A binder to the bacterial nucleoid-associated protein CEE35_06130 faces a chemically mixed site. The target presents an acidic stretch (Asp63, Asp64, Glu66, Asp70), basic side chains (Lys58, Lys61), hydrophobic ones (Met39, Leu59, Met67, Leu71) and a loop, Gly36 and Gly37, that offers little but backbone. The problem is how to divide a nanobody's surface between charge pairing and close packing.

Target sequence: MIPDVSKLLRQFQKIQGEMKKVQEELAKEEVNGSSGGGMVEVTINGKFEVVDVRIEKKLLKGDDAEMLEDLILAAVNSAMSKVQELIKERLGQITGGLQLPGMGIPGLFG

Starting nanobody: QVQLVESGGGLVQVGGSLRLSCVVSGSVFRIVLMGWYRQAPGKRREMVADILYSGSTDYAGSVKGRFTISRDNAKKTSYLQMNNVKPEDTGVYYCRLVSLDEYWGQGTQVTVSS

Structure prediction before any mutation:
Amino acid sequence: MIPDVSKLLRQFQKIQGEMKKVQEELAKEEVNGSSGGGMVEVTINGKFEVVDVRIEKKLLKGDDAEMLEDLILAAVNSAMSKVQELIKERLGQITGGLQLPGMGIPGLFG
Amino acid sequence: QVQLVESGGGLVQVGGSLRLSCVVSGSVFRIVLMGWYRQAPGKRREMVADILYSGSTDYAGSVKGRFTISRDNAKKTSYLQMNNVKPEDTGVYYCRLVSLDEYWGQGTQVTVSS
């Protein structure tokens, strides 16, 4: 028995519609990453846009740009990991836990 | 693996002095800050003092002028000199190390008796 292609296409289109809606909702959500025990914080949204960077002023009293660069890098990576987890959780709720190819790659829906 | 070991805690009389030490073992890439926090029973953990890699220090208002933080980079050790202690200084004192991540010691008890 050959599977019903029309039925599979309708289910795929429904999932695509729900994923687009979730992507639009995720664009409004923000997560915070941090490094240095919170001395550097980075806020990123569900479109992977960095929308805020906070650096404690005491870090600016030193004269070590490389240390500050390392802390910022770590905070960005922390925020990136958290937004990827958020996206995975929200898409998992739609797919019932199934992993779709390309899920978690930036720009998949767009 | 990074570990922080506090020592020097104990019983001290009001007006007395005590010196806490925190030794860092293991390899840490960069020490941004070393500090001391404390927690009294039923209260939140609060900052007491910290010292940046630059040597810049910061103190809680309640201990300023009485406590002094210092560090020995060669020994990877921070010190908290506690002078003229008061009953409100009683609590568990925690060493904090900040690099790319942060690390905490398990704490050392300081009890100020009248």

Residues are numbered sequentially along each chain, not by an antibody scheme, and belong to the binder unless assigned to the target. All structures and binding outcomes here are computed predictions, not measurements.

## Variant 1: R30Y

With R30Y, predicted binding to the target rose. In CDR1, Arg30 had formed salt bridges with target Asp64, Glu66 and Asp70. Tyr30 gave these up, but still packed against target Met67 and both touched and hydrogen-bonded to Asp70. A ring with a polar tip apparently suited this partly hydrophobic patch better than a flexible cation. This variant became the running best.

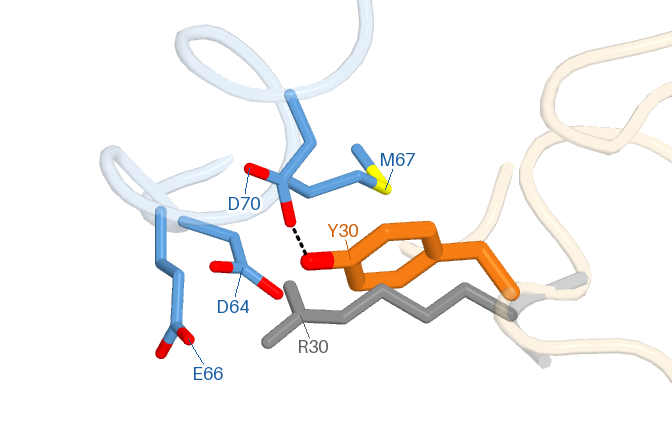
R30Y beside target Asp64, Glu66, Met67 and Asp70, with the old side chain gray, the new one orange and target residues blue. Dashes in these pictures mark polar contacts in a single prediction; the description keeps to bonds found in a majority of the models.

## Variant 2: L52G

For predicted binding, L52G was detrimental. Leu52, in CDR2, had only grazed target Lys58, Leu59 and Lys61, and glycine made no lasting contact. A salt bridge gained between binder Asp58 and target Lys58 did not compensate. Even a loosely fitting side chain may have filled useful space or steadied the loop, and leucine stayed.

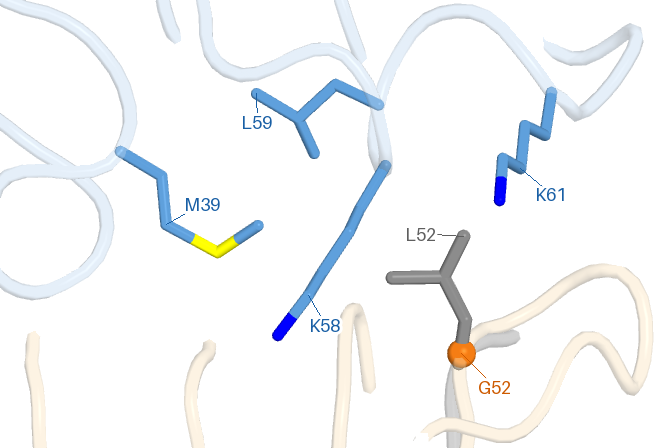
L52G with target Met39, Lys58, Leu59 and Lys61.

## Variant 3: L100W

The sequence containing L100W was predicted to bind far more loosely and was discarded. Leu100, in CDR3, had made a backbone hydrogen bond to target Gly36 while resting against target Asp70 and Leu71. With tryptophan no reliable bound arrangement emerged, perhaps because the indole fitted poorly between loop and helix.

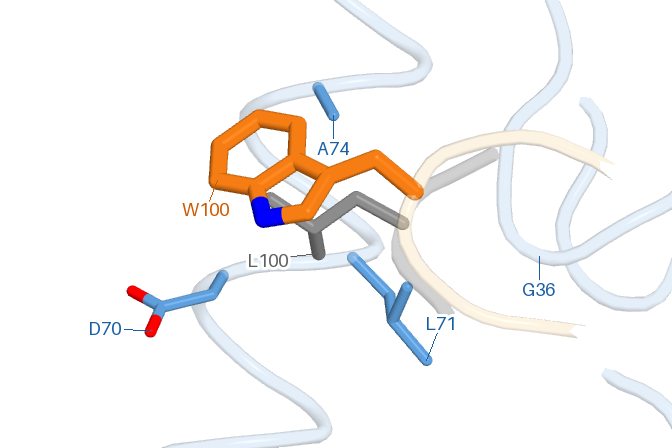
L100W with target Gly36, Asp70, Leu71 and Ala74.

## Variant 4: V98T and L100S

Judged against the running best, V98T with L100S greatly diminished modelled binding. Val98 had lain against target Gly36, and Leu100 against the target helix. Both replacements put hydroxyls where hydrocarbon had been, and the complex could no longer be modelled with confidence. Lost hydrophobic packing was a plausible cause, and neither was kept.

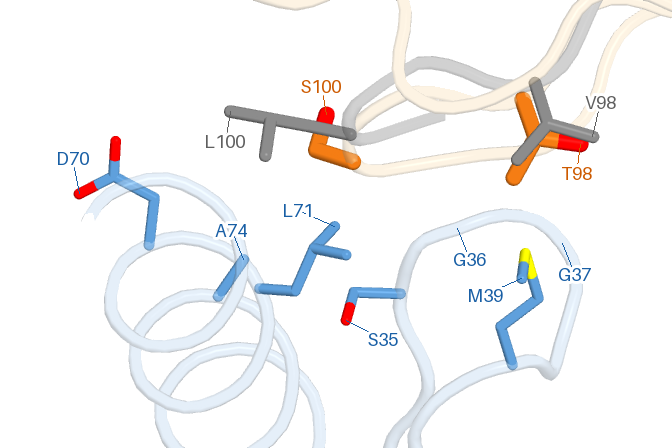
V98T and L100S with target Ser35, Gly36, Gly37, Met39, Asp70, Leu71 and Ala74.

## Variant 5: D50E and L52M

When D50E and L52M were tried together, computed binding rose. Glu50 preserved the salt bridge that aspartate had made with target Lys58. Met52 packed against target Met39, Lys58 and Leu59, where leucine had made only glancing contacts, and neighbouring Tyr53 also reached target Leu59. The longer, flexible methionine may have filled this space better, though its effect was not isolated. Both replacements entered the running best.

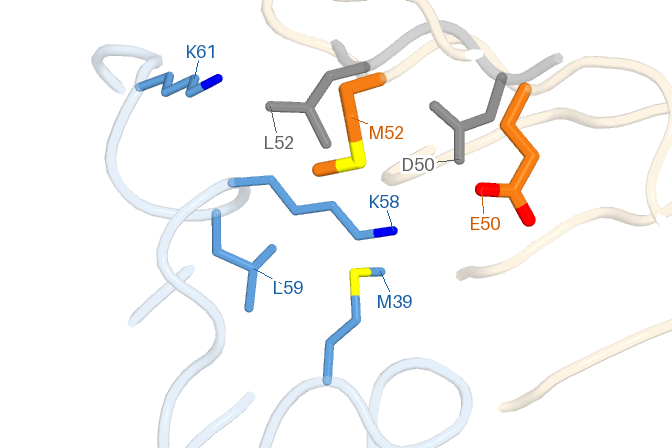
D50E and L52M with target Met39, Lys58, Leu59 and Lys61.

## Variant 6: F29L, I31L and S54E

As far as predicted binding went, F29L, I31L and S54E together were beneficial. Leu29 brushed target Asp70, where phenylalanine had made no stable contact, and position 31 remained off the interface. Glu54 lay against target Lys61 and Gly62, which serine had scarcely reached, while Val32 lost contact with target Leu71. The added reach at 54 was one possible explanation, but the replacements were not separated. All three were carried forward.

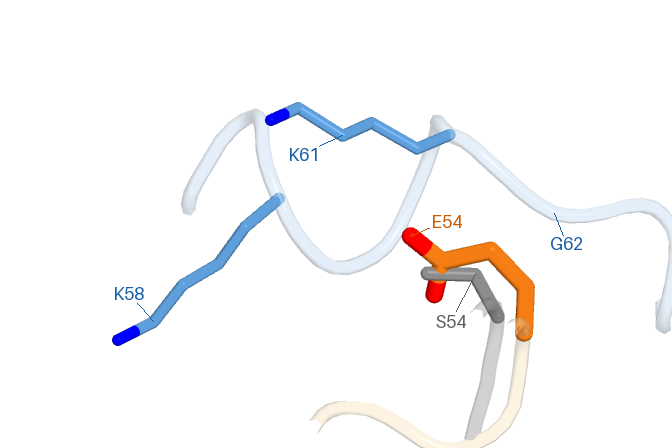
S54E with target Lys58, Lys61 and Gly62.

## Variant 7: Y30L and L33I

The sequence carrying Y30L and L33I bound much more weakly in the model, with no dependable placement on the target. Leucine could not supply the hydrogen bond from Tyr30 to target Asp70, and isoleucine moved a branch closer to the backbone where Leu33 had met target Met39. Either might have mattered, and both were rejected.

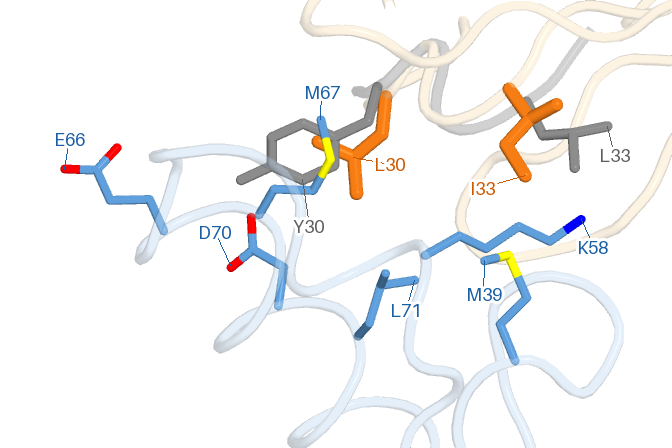
Y30L and L33I with target Met39, Lys58, Glu66, Met67, Asp70 and Leu71.

## Variant 8: Y30E and Y53F

Relative to the running best, Y30E with Y53F reduced predicted binding. Glu30 placed a negative charge near target Asp64 and Asp70. Phe53 retained packing but lost the hydrogen bonds that Tyr53 had made to the backbone of target Leu59 and Gly62, and Glu50 lost its salt bridge. Repulsion and missing polar contacts probably outweighed some new packing elsewhere, so both tyrosines stayed.

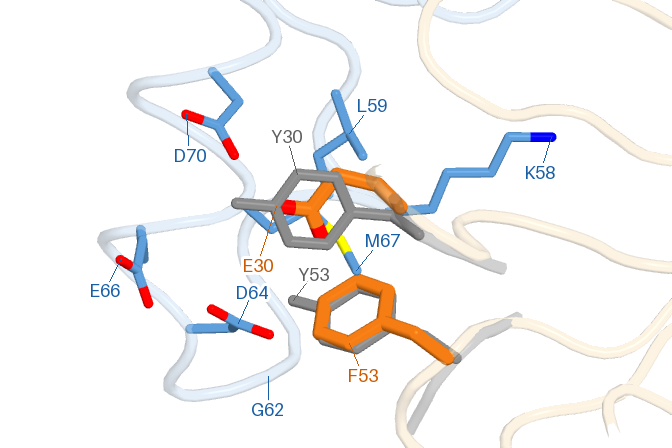
Y30E and Y53F with target Lys58, Leu59, Gly62, Asp64, Glu66, Met67 and Asp70.

## Variant 9: Y30P, S56L and R96N

With Y30P, S56L and R96N, modelled binding dropped sharply. Pro30 touched target Met67 but no longer Asp70. Leu56 remained peripheral, and Asn96 lost arginine's faint contact with target Gly37. Tyr53 and Glu54 also shed contacts, suggesting a disturbance beyond the altered positions. The running best was unchanged.

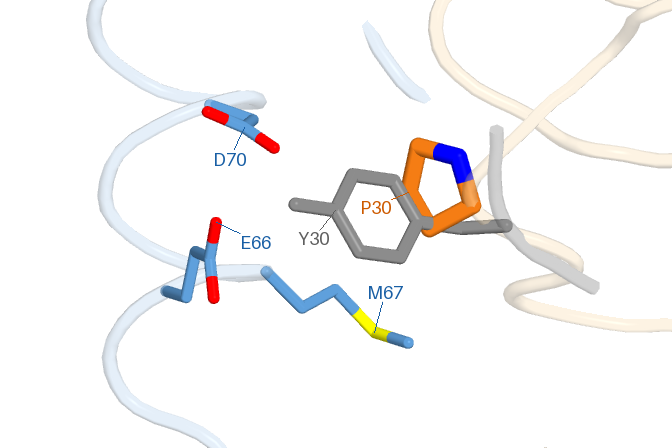
Y30P with target Glu66, Met67 and Asp70.

## Variant 10: L33M

In terms of computed binding, L33M was about neutral. Methionine packed against target Met39 as leucine had, so either hydrophobic side chain seemed adequate. Leu33 was retained.

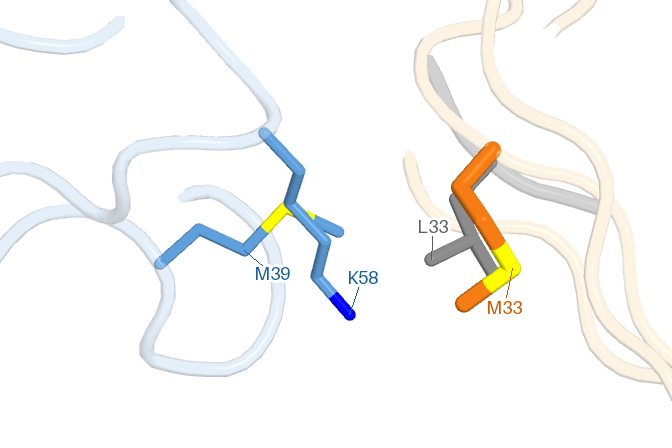
L33M with target Met39 and Lys58.

## Variant 11: L29G, S56Y and L100M

The sequence containing L29G, S56Y and L100M was expected to bind more loosely and was set aside. Met100 reproduced leucine's contacts, and Tyr56 packed against target Lys61, which serine had only grazed. However, Gly29 lost a light touch on target Asp70, and Tyr53 lost its packing with target Leu59 and its hydrogen bond to Gly62. The cost may have been indirect.

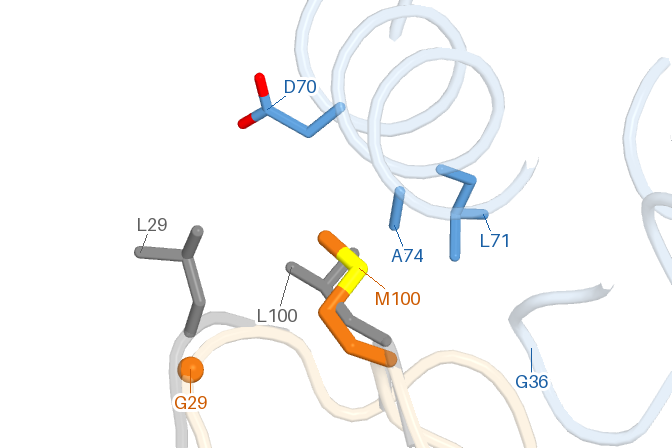
L29G and L100M with target Gly36, Asp70, Leu71 and Ala74.

## Variant 12: V32F and S56N

Against the running best, V32F with S56N conferred greatly diminished predicted binding. Phe32 extended valine's contacts with target Met39 and Met67 to Leu59 and Leu71, while Asn56 stayed marginal. Yet Met52 lost target Met39 and Leu59, and Tyr53 lost its hydrogen bond to Leu59. The ring may have crowded CDR2 away from the surface. Neither replacement was adopted.

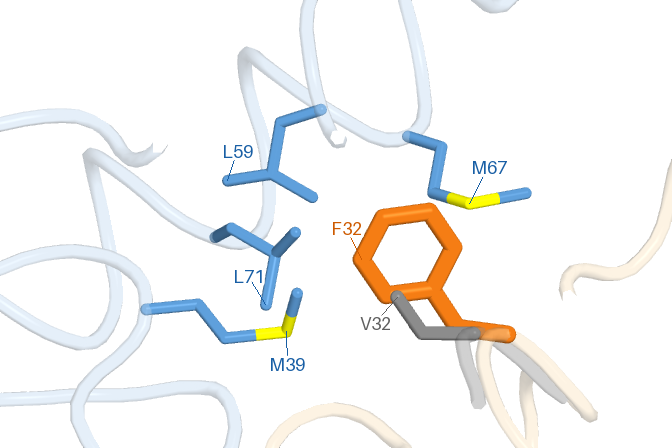
V32F with target Met39, Leu59, Met67 and Leu71.

## Variant 13: L33W, Y53W and L100R

When L33W, Y53W and L100R were combined, computed binding fell steeply. Trp33 still met target Met39, but Trp53 lacked tyrosine's backbone hydrogen bonds. Arg100 formed a salt bridge with target Asp70 while losing Gly36 and Leu71, and Glu50 parted from target Lys58. The new charge pair apparently could not offset these losses, and the variant was dropped.

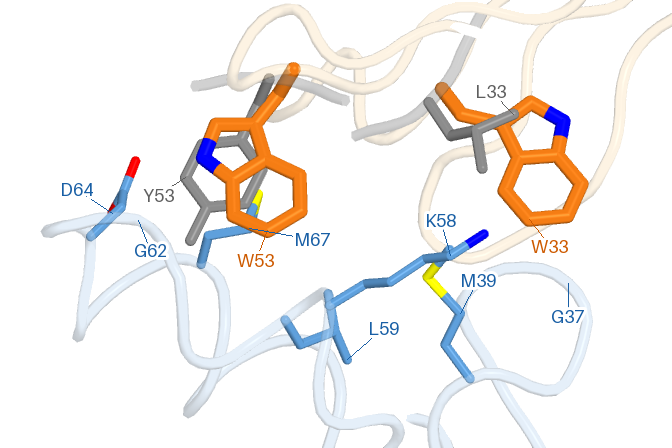
L33W and Y53W with target Gly37, Met39, Lys58, Leu59, Gly62, Asp64 and Met67.

## Variant 14: L29Y, E54R and L100F

For modelled binding, L29Y, E54R and L100F together were strongly detrimental. Tyr29 remained peripheral, and Phe100 added target Ala74 to leucine's contacts. Arg54 left target Lys61 and Gly62 for a salt bridge with Asp63, and Tyr53 lost its backbone hydrogen bonds. A shift in CDR2 may have been responsible. None was carried forward.

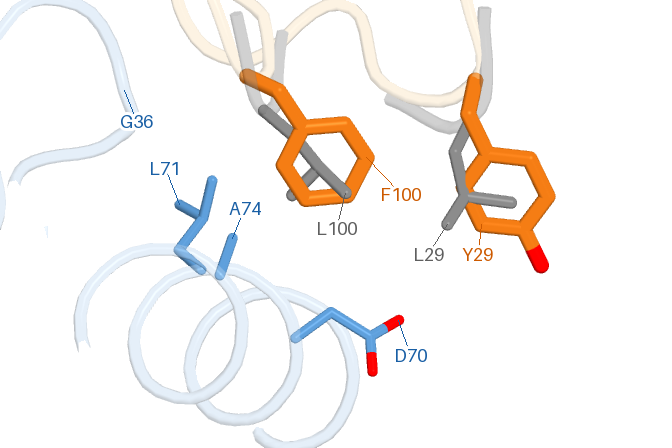
L29Y and L100F with target Gly36, Asp70, Leu71 and Ala74.

## Variant 15: Y30R and L100F

The sequence with Y30R and L100F was predicted to bind far less tightly and was rejected. Arg30 regained salt bridges with target Asp64 and Asp70, and Phe100 again reached Ala74, while Tyr53 lost target Leu59 packing and Glu102 lost target Gly37. The contacts alone did not explain so large a fall, although its direction agreed with the earlier preference for Tyr30.

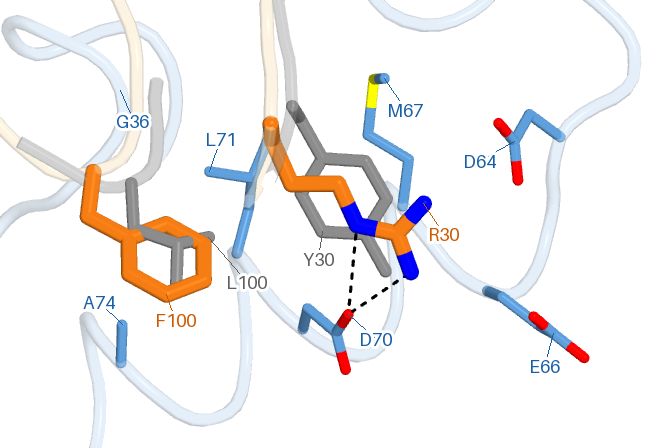
Y30R and L100F with target Gly36, Asp64, Glu66, Met67, Asp70, Leu71 and Ala74.

## Variant 16: E54Q

Compared with the running best, E54Q conferred essentially no change in predicted binding. Glutamine kept the packing against target Lys61 and Gly62 and added a hydrogen bond to the backbone of target Lys58. Negative charge therefore seemed dispensable here, though Glu54 stayed.

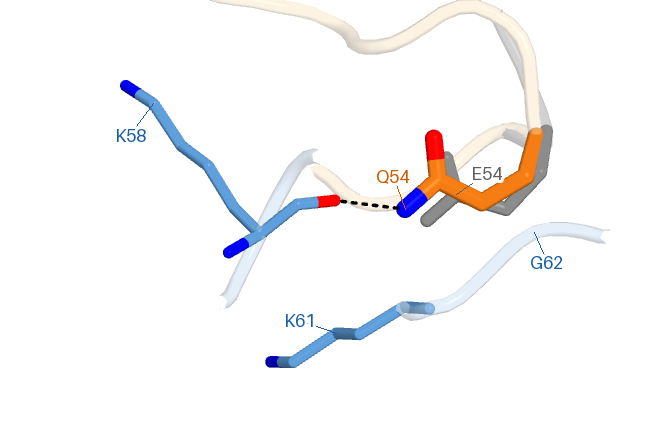
E54Q with target Lys58, Lys61 and Gly62.

## Variant 17: L33I and S56F

With L33I and S56F, binding dropped in the model. Ile33 touched target Lys58 as well as Met39, and Phe56, like serine, hardly reached target Lys61. Met52 lost target Met39 and Leu59, and Tyr53 its hydrogen bond to Leu59, so either replacement may have unsettled CDR2. Neither was kept.

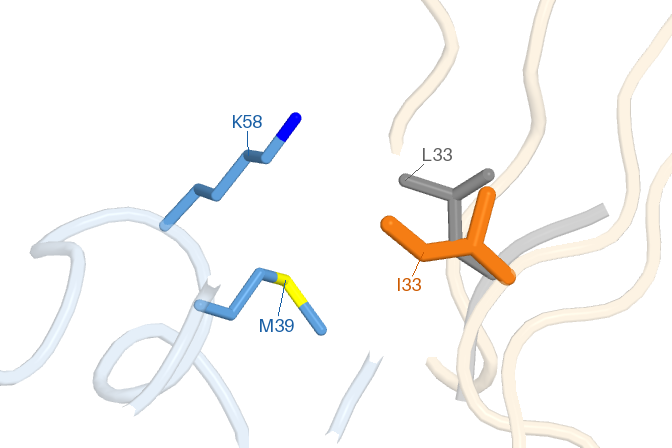
L33I with target Met39 and Lys58.

## Variant 18: Y53E and L100Y

As for predicted binding, Y53E with L100Y was detrimental. Glu53 surrendered tyrosine's packing and hydrogen bonds and brought like charge near target Asp64, a likely penalty. Tyr100 kept leucine's contacts and added target Ala74, but the pair was not adopted.

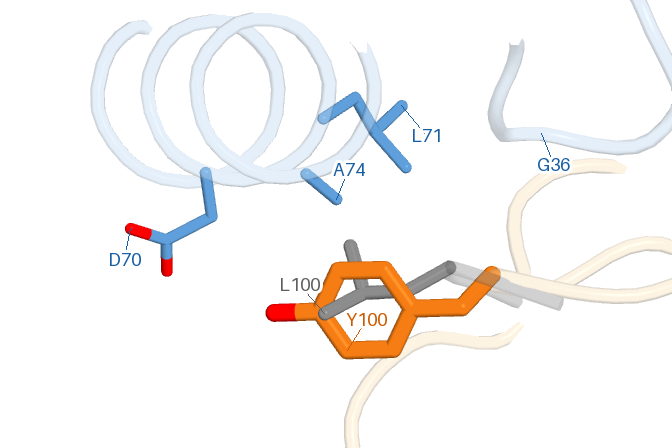
L100Y with target Gly36, Asp70, Leu71 and Ala74.

## The final design

The best design overall was variant 6, carrying F29L, R30Y, I31L, D50E, L52M and S54E. Its predicted binding was far better than that of the starting nanobody, and its interface was modelled with moderate confidence.

Final sequence: QVQLVESGGGLVQVGGSLRLSCVVSGSVLYLVLMGWYRQAPGKRREMVAEIMYEGSTDYAGSVKGRFTISRDNAKKTSYLQMNNVKPEDTGVYYCRLVSLDEYWGQGTQVTVSS

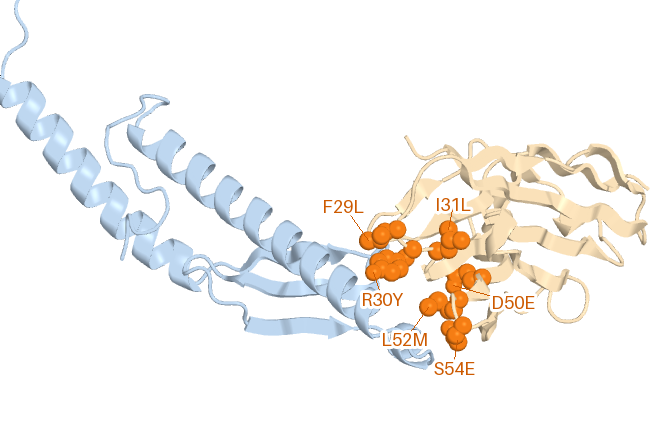
The final complex, with the target pale blue, the binder pale orange and side chains that differ from the start shown as orange spheres.

The predictions favored close packing secured by hydrogen bonds. In CDR1, this meant tyrosine at 30 against target Met67 and Asp70, a compact valine at 32, and leucine or methionine at 33 against target Met39. In CDR2, it meant an acid at 50 for target Lys58, methionine at 52 among target Met39, Lys58 and Leu59, tyrosine at 53 bonding to the target backbone, and glutamate or glutamine at 54. In CDR3, Val98 and Glu102 met the target's glycine loop, and Leu100 linked that loop to the helix. No variant that replaced Leu100 matched the running best.

The predictions disfavored glycine at 52, tryptophan at 100 and arginine in place of Tyr30. On the weaker evidence of combined replacements, they also argued against acids at 30 or 53, a ring at 32, and new salt bridges or bulk gained at the expense of the contacts made by Met52 and Tyr53.